# Design review: a minibinder for a patatin-like phospholipase family protein

Target, a patatin-like phospholipase family protein: MAKPRPLNLALQGGGAHGAYAWGVLDRLLESAAFEISAVTATSAGAMNAVVLADGLRRGGVPGARDALRAFWRDVSLLGLFVNPVMRLPTFETAQGWSFEPSPAYLFFDAFTRLVSPYRFNPLGFNPLREVLERHVDFAALRRFEGIGLFVNATNVRTGRGRVFHCREVTADAVMASACLPFLFQAVEIEGEAYWDGGYTGNPALWPLFYHTPVHDVLLVLLNPLEREEVPMEAAHINDRLNEISFNASLLAELRAIAFVQKLLGEGMLEEGVRPRYRPIRVHAIRADRVLDDLSVESKLDTSWGFLEGLFERGRGAAEAWLADDGRSVGREGTVDLKAFLERPMRGGGRREAEGTVPPGDKDQAGPVDPAGGAPTRP

Starting binder: SEENEKMLKWFDYFGVFSRVFYEYLKYYFGLDNILSPEFQRIFRLYFKEFRGIDLDEFYDKYL

Folding the sequences together gives this model.
């Protein structure tokens, strides 16, 4: 009979890997341990967020669990009809568990990088919009005050992140957040053009700080932060580039949070500079060790067997988290952000007597604009 | 001033990070002027503590 603890969610994109986050959400809802106060999300995370919120509006926890399942089921059915690589003999529904891209995927990848979506999809069809609108009543959702929603997209002309808040969250905003530029025409909203939010926030955490008093945030991390191997094949190089790009803004925010914690904890502020707020408490469920050995094409695998497999792994991760770090929600953060973000930097950033600061090493721990080809934008 | 010019160049150079850093210092501490001495000190402190970069040396060598 303990009251649910307030919790915010930050949901990453990841294409079909969003079914892992669905599993996490399903187990959290089942536990009744938390009241979800707000969700900030990008791409597939934004789809999970709006389906969750509308399900809660319609029928509470059972409504949310049913809505998420129905949505992902329809995503799987849509994939059978619109994904041409799934019709080839070499591309099977379970192939997302392989370590190597199929020949069909390699042809698809090359085609979409060479041919503009304005040429091969001139009408701008994205059938996922219709699926989304069947599962979410956006007009009712915009009037719903039970949960805060923040959906990030990237403004194509300015390169800046645009966060659609609560009453601004429409089907177009979610489609903009999930608009992969190699596959779809930019989504136009009020005279501006948008691509996937992952380039500028995956997700953006800052909206939570201005719009909700709840200080705990659970990150559901789908996109790998690190990989041991240097990719040498074109598909793997492109995948790693996207992963780095899609974590850049989130890592910058986590570093800022870690630094604020250090300033306050070590008394490094001048007298008279007083905190207006305490640092947020950060928690994480990391899929990256579970998803690391999946092929790059698995983000496009919407087969029901694969989605259910990811769902079950996400439920398992949430179960483990509930039994451990989840107990600390409301009391203390469970991610040591400094250790989490630091890589051994002795060669790159360490000052020695007579040593110089290496110009490129500032970017080894995470993306920063000029030092390595990190894909950040002003 | 010379310090202000350096700060503007650093702020532009570090792009998205500078913007994120600004929003967090503004939110937590009300430090909304990137040219204020305290903002500039904290910006330098971040690079020293988390990146191992002395921004004055960086400016002299690369900017």

All structures and outcomes here were predicted by computer, with nothing measured in a laboratory.

## Val20Ile

Val20, in the binder's second helix, rested against target Ala252 and Glu253. The predicted verdict on Val20Ile was reduced binding, so the starting design remained the running best. The variant could not be placed on the target with confidence, leaving no contacts to explain the loss. Possibly the site had little room for anything larger than valine.

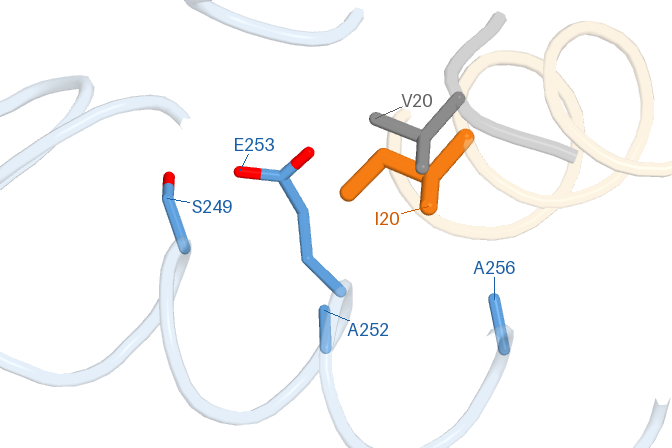
Val20Ile is shown near target Ala252 and Glu253, with the old side chain gray, the new one orange and target residues blue. Here and below, any dashes link polar atoms that lie close in one sampled model; only those that persist from model to model count as bonds in the text.

## Leu25Met and Ile42Leu

Binder Leu25, in the second helix, made no consistent target contact, while Ile42, in the third, touched target Phe259. When Leu25Met and Ile42Leu were introduced together, predicted binding improved, and both were carried forward.

Met25 reached target Phe259, and Leu42 touched both Phe259 and Leu263. The binder also shifted, bringing its Phe17 against target Ala252 and its Leu31 against target Val273, while its Glu23 lost a hydrogen bond to target Tyr210. Fuller coverage of a hydrophobic patch probably helped, but neither mutation could be credited separately.

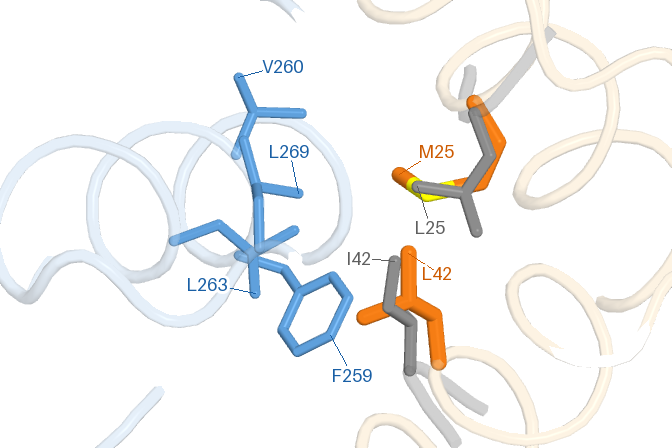
Leu25Met and Ile42Leu are shown with target Phe259, Val260, Leu263 and Leu269.

## Phe17Glu

Phe17, in the binder's second helix, now lay against target Ala252. The Phe17Glu variant was expected to bind more strongly than the running best, and took its place.

Glu17 formed a salt bridge with target Arg255, to which binder Tyr46 also gained a hydrogen bond. Binder Glu23 recovered its bond to target Tyr210, although binder Leu31 left target Val273. Pairing with the positive arginine was plausibly worth more than laying a ring against a small alanine.

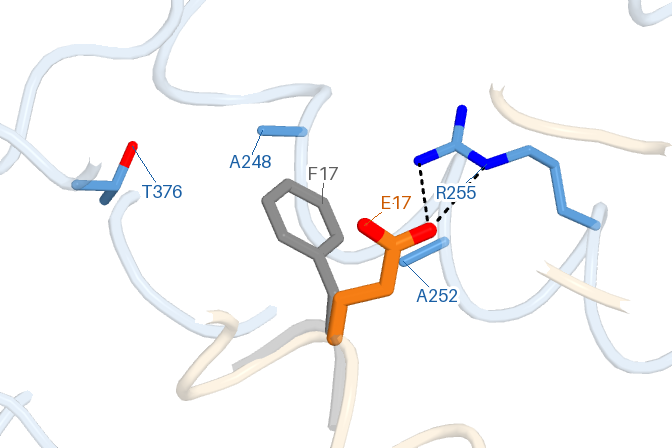
Phe17Glu is shown with target Ala248, Ala252 and Arg255.

## Tyr28Gln

Tyr28, late in the binder's second helix, nestled against target Val260 and the loop residues Tyr277, Arg278 and Pro279. It shared a backbone-to-backbone hydrogen bond with target Arg276 and also bonded to the backbone of Ile280. The Tyr28Gln variant's modelled grip was about as tight as before, and the running best kept tyrosine.

Gln28 retained only the Val260 contact and the Arg276 bond. Elsewhere, binder Tyr24 reached target Ile280 and binder Arg51 reached target Arg255. A fairly long, neutral side chain apparently could replace the ring, perhaps helped by those additions.

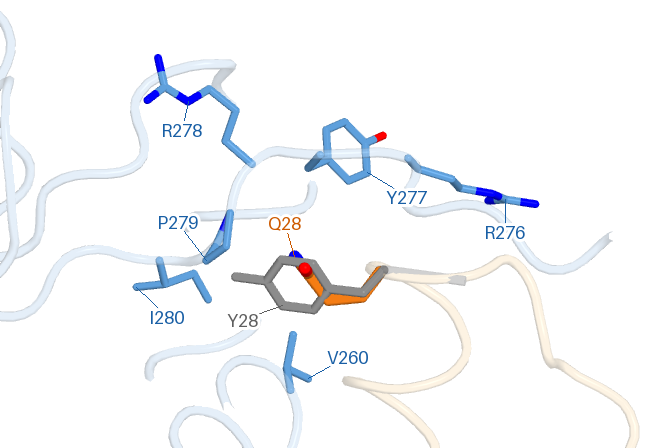
Tyr28Gln is shown with target Val260 and the loop from Arg276 to Ile280.

## Tyr28Asp

The next design put aspartate in place of the same tyrosine, between target Val260 and the Arg276 loop. Judged against the running best, Tyr28Asp conferred greatly diminished predicted binding and was dropped.

Asp28 kept the same contacts as glutamine had, but binder Lys26 lost its backbone hydrogen bond to target Arg276, and binder Leu31 replaced Glu38 against target Val273. A short, charged side chain probably paid heavily for shedding water in this partly nonpolar site.

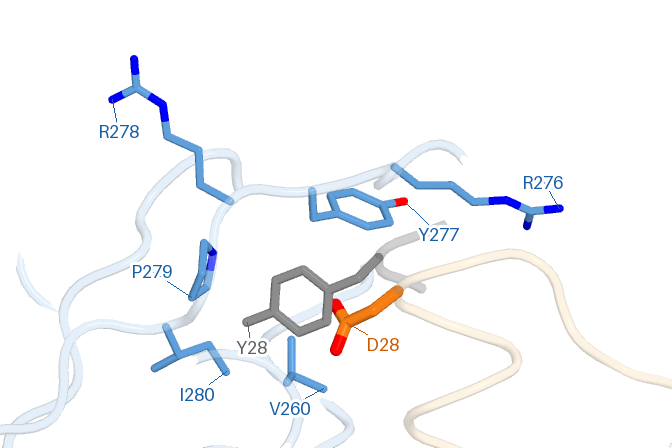
Tyr28Asp is shown with target Val260, Arg276, Tyr277 and Pro279.

## Tyr28Val

Tyr28Val exchanged the ring spanning target Val260 and the adjacent loop for a small, branched hydrocarbon. Modelled in complex with the target, this variant seemed a weaker binder and was not kept.

Val28 touched target Val260 and Pro275 and held the Arg276 bond, but no longer reached Tyr277 through Pro279. The binder shifted, and its Tyr24 met target Ile280. Hydrophobicity alone appeared insufficient; valine may have been too short, or its branching awkward in a helix.

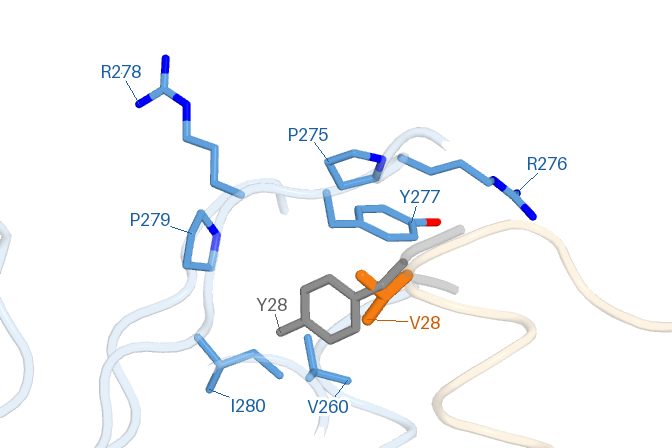
Tyr28Val is shown with target Val260 and the loop from Pro275 to Ile280.

## Leu42Tyr

Leu42, in the binder's third helix, sat against target Phe259 and Leu263. The computed verdict on Leu42Tyr was essentially unchanged binding, so leucine stayed.

Tyr42 preserved both contacts and extended to target Glu270, hydrogen-bonding to its backbone, while binder Arg51 met target Arg255. Binder Glu38, however, lost its own contact and hydrogen bond with Glu270 and moved away from that like charge. The site seemed to accommodate a ring, with gains and losses roughly cancelling.

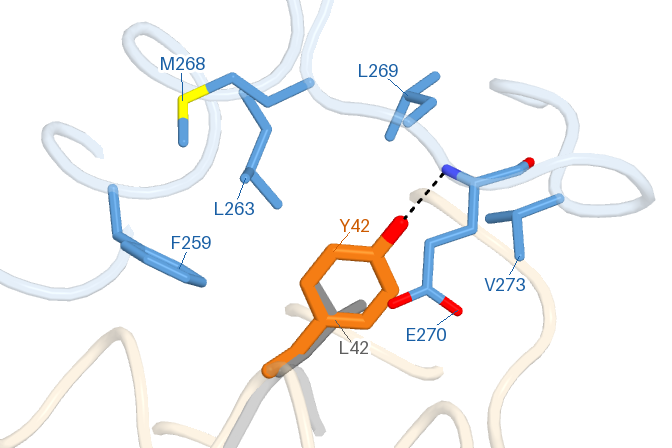
Leu42Tyr is shown with target Phe259, Leu263 and Glu270.

## Phe29Asp

Phe29, in the binder's second helix, filled a hydrophobic pocket made by target Val260, Leu263, Leu264, Leu269, Val273 and Pro275. When Phe29Asp was introduced into the running best, predicted binding declined sharply, and the mutation was discarded.

Asp29 touched only Leu269 and Val273. Its neighbours suffered too: binder Tyr27 lost target Tyr277, and binder Tyr28 lost target Pro279 and its bond to Ile280. Aspartate likely left the pocket underfilled while placing a charge among nonpolar groups.

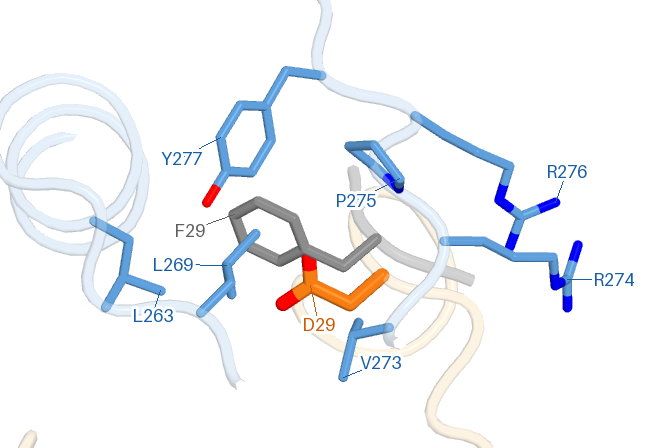
Phe29Asp is shown with target Leu263, Leu269, Val273 and Pro275.

## Val20Lys

Binder Val20 still leaned on target Ala252 and Glu253. The Val20Lys variant was expected to bind more weakly than the running best, which stood.

Lys20 touched the same residues without forming a salt bridge to Glu253, and binder Phe50 picked up target Lys338. These contacts did not explain the decline, although, taken with isoleucine, the result suggested a preference for a compact side chain.

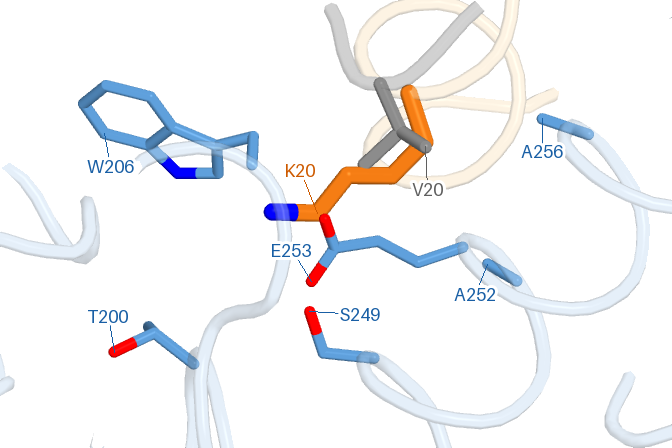
Val20Lys is shown with target Trp206, Ser249, Ala252 and Glu253.

## Tyr28Glu

Tyr28Glu placed glutamate where the binder's tyrosine met target Val260 and the loop from Arg276 to Ile280. The variant's predicted grip was looser than before, and tyrosine was retained.

Glu28 held only the Val260 contact and the Arg276 bond. Binder Leu31 displaced Glu38 at target Val273, while target Lys338 gained a salt bridge from binder Glu49 and a contact from Phe50. Because the similarly shaped glutamine had been tolerated, negative charge was the likely liability. Glutamate may have cost less than aspartate because its charge could reach farther toward water.

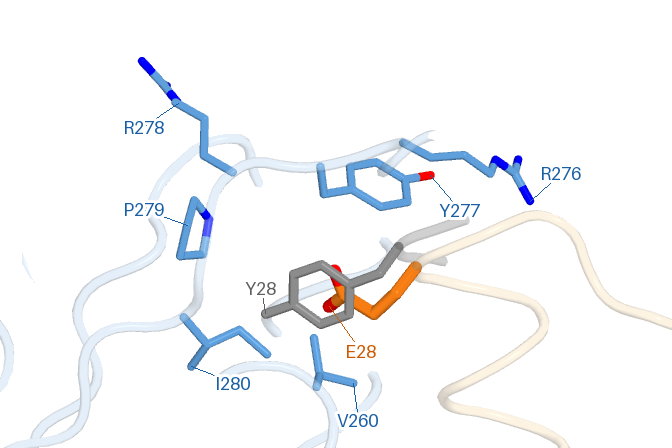
Tyr28Glu is shown with target Val260, Arg276, Arg278 and Ile280.

## Tyr24Met

Tyr24, in the binder's second helix, lay among target Phe209, Glu253, Ala256 and Ile257 and hydrogen-bonded to Glu253. Judged against the running best, Tyr24Met conferred much weaker computed binding and was set aside.

Met24 kept the nonpolar partners but lost Glu253 entirely. New contacts from binder Glu49 and Phe50 to target Lys338, and from binder Arg51 to target Arg255, did not compensate. The site probably favored tyrosine for combining a broad ring with a hydroxyl that could bond to the acid.

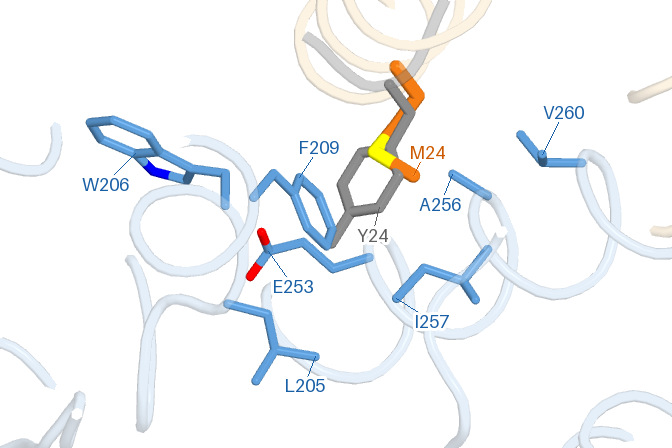
Tyr24Met is shown with target Phe209, Glu253, Ala256 and Ile257.

## Phe29Leu

Phe29Leu substituted a smaller hydrophobic side chain for the binder ring in the pocket between the target's Val260 helix and Val273 loop. In the modelled complex, the variant appeared to bind less well, and phenylalanine stayed.

Like aspartate, Leu29 reached only target Leu269 and Val273; elsewhere, binder Phe50 met target Leu341. The milder loss suggested that nonpolar character helped, but that filling the pocket took a ring's bulk.

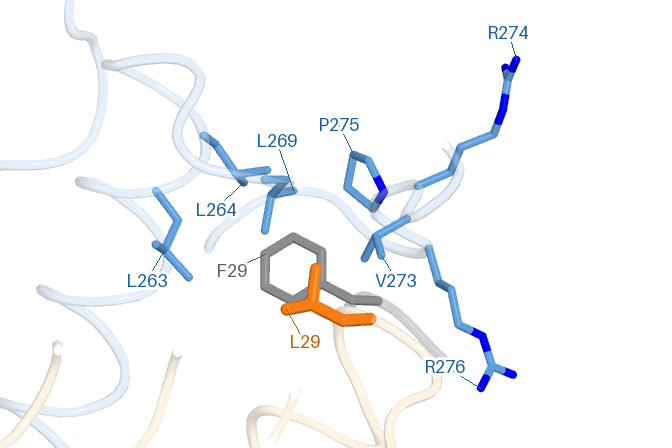
Phe29Leu is shown with target Leu263, Leu264, Leu269 and Val273.

## Tyr27Gly

Tyr27, in the binder's second helix, rested on target Phe209 and Tyr277. The predicted verdict on Tyr27Gly was improved binding, making this design the running best.

Gly27 only grazed the target, but binder Glu23 and Tyr24 now reached target Trp206, and binder Tyr28 reached target Phe209. Binder Glu38 lost contact with target Val273. Glycine usually destabilizes a helix, yet removing the ring may have let its neighbours settle closer to the target.

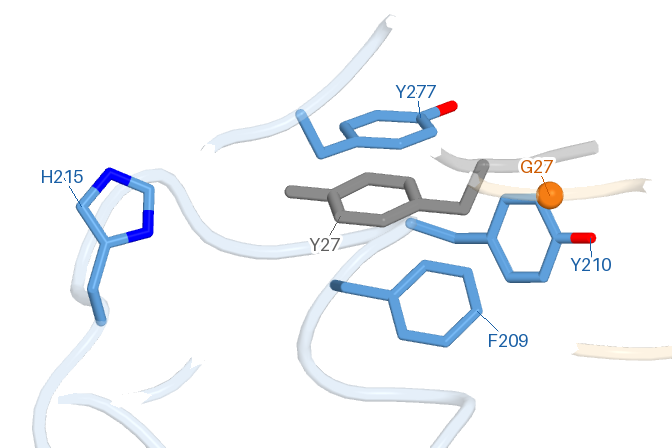
Tyr27Gly is shown with target Phe209, Tyr210, His215 and Tyr277.

## Glu17Arg

Binder Glu17 held a salt bridge to target Arg255. When Glu17Arg was introduced into the running best, predicted binding declined, so glutamate was kept.

Arg17 found no lasting partner, and binder Tyr46 lost its hydrogen bond to Arg255. Reversing the charge presumably turned attraction into repulsion, consistent with glutamate's earlier advantage over phenylalanine.

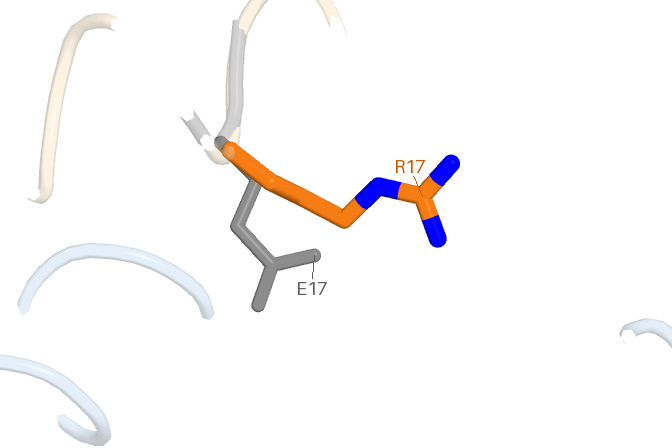
Glu17Arg is shown with the old binder overlaid on the new pose and no target residue near enough to draw.

## Phe17Glu, Leu25Met, Tyr27Gly and Ile42Leu combined

The best design overall carried these four mutations. It was predicted to bind far better than the starting binder, with a confidently modelled interface.

Final binder: SEENEKMLKWFDYFGVESRVFYEYMKGYFGLDNILSPEFQRLFRLYFKEFRGIDLDEFYDKYL

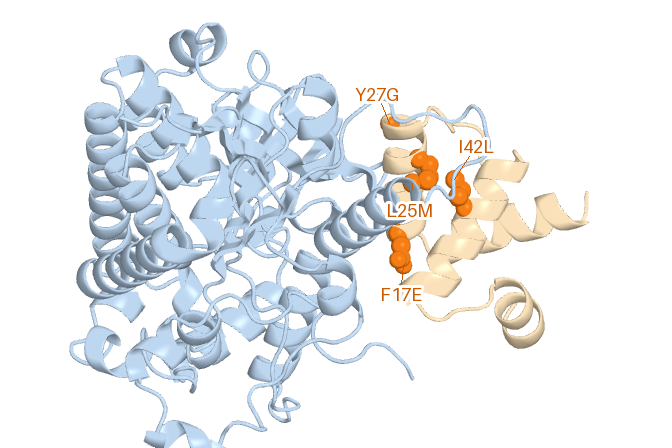
The whole final complex is shown with the target pale blue, the binder pale orange and the side chains that differ from the start as orange spheres.

## What this target wants from a binder

The predictions favored aromatic anchors on the binder's second helix: Tyr24 bonding to target Glu253, and Phe29 filling the pocket around target Leu263 and Leu269. Binder position 28 did best with tyrosine or glutamine, both neutral and fairly long. Around these, the favored choices were an acid at 17 facing target Arg255, compact valine at 20, and glycine over tyrosine at 27. Binder Met25 and Leu42, favored as a pair, covered target Phe259 and Leu263, with tyrosine also tolerated at 42.

The predictions argued most strongly against aspartate at binder positions 28 or 29 and methionine at 24. They also disfavored glutamate or valine at 28, leucine at 29, isoleucine or lysine at 20, and arginine at 17.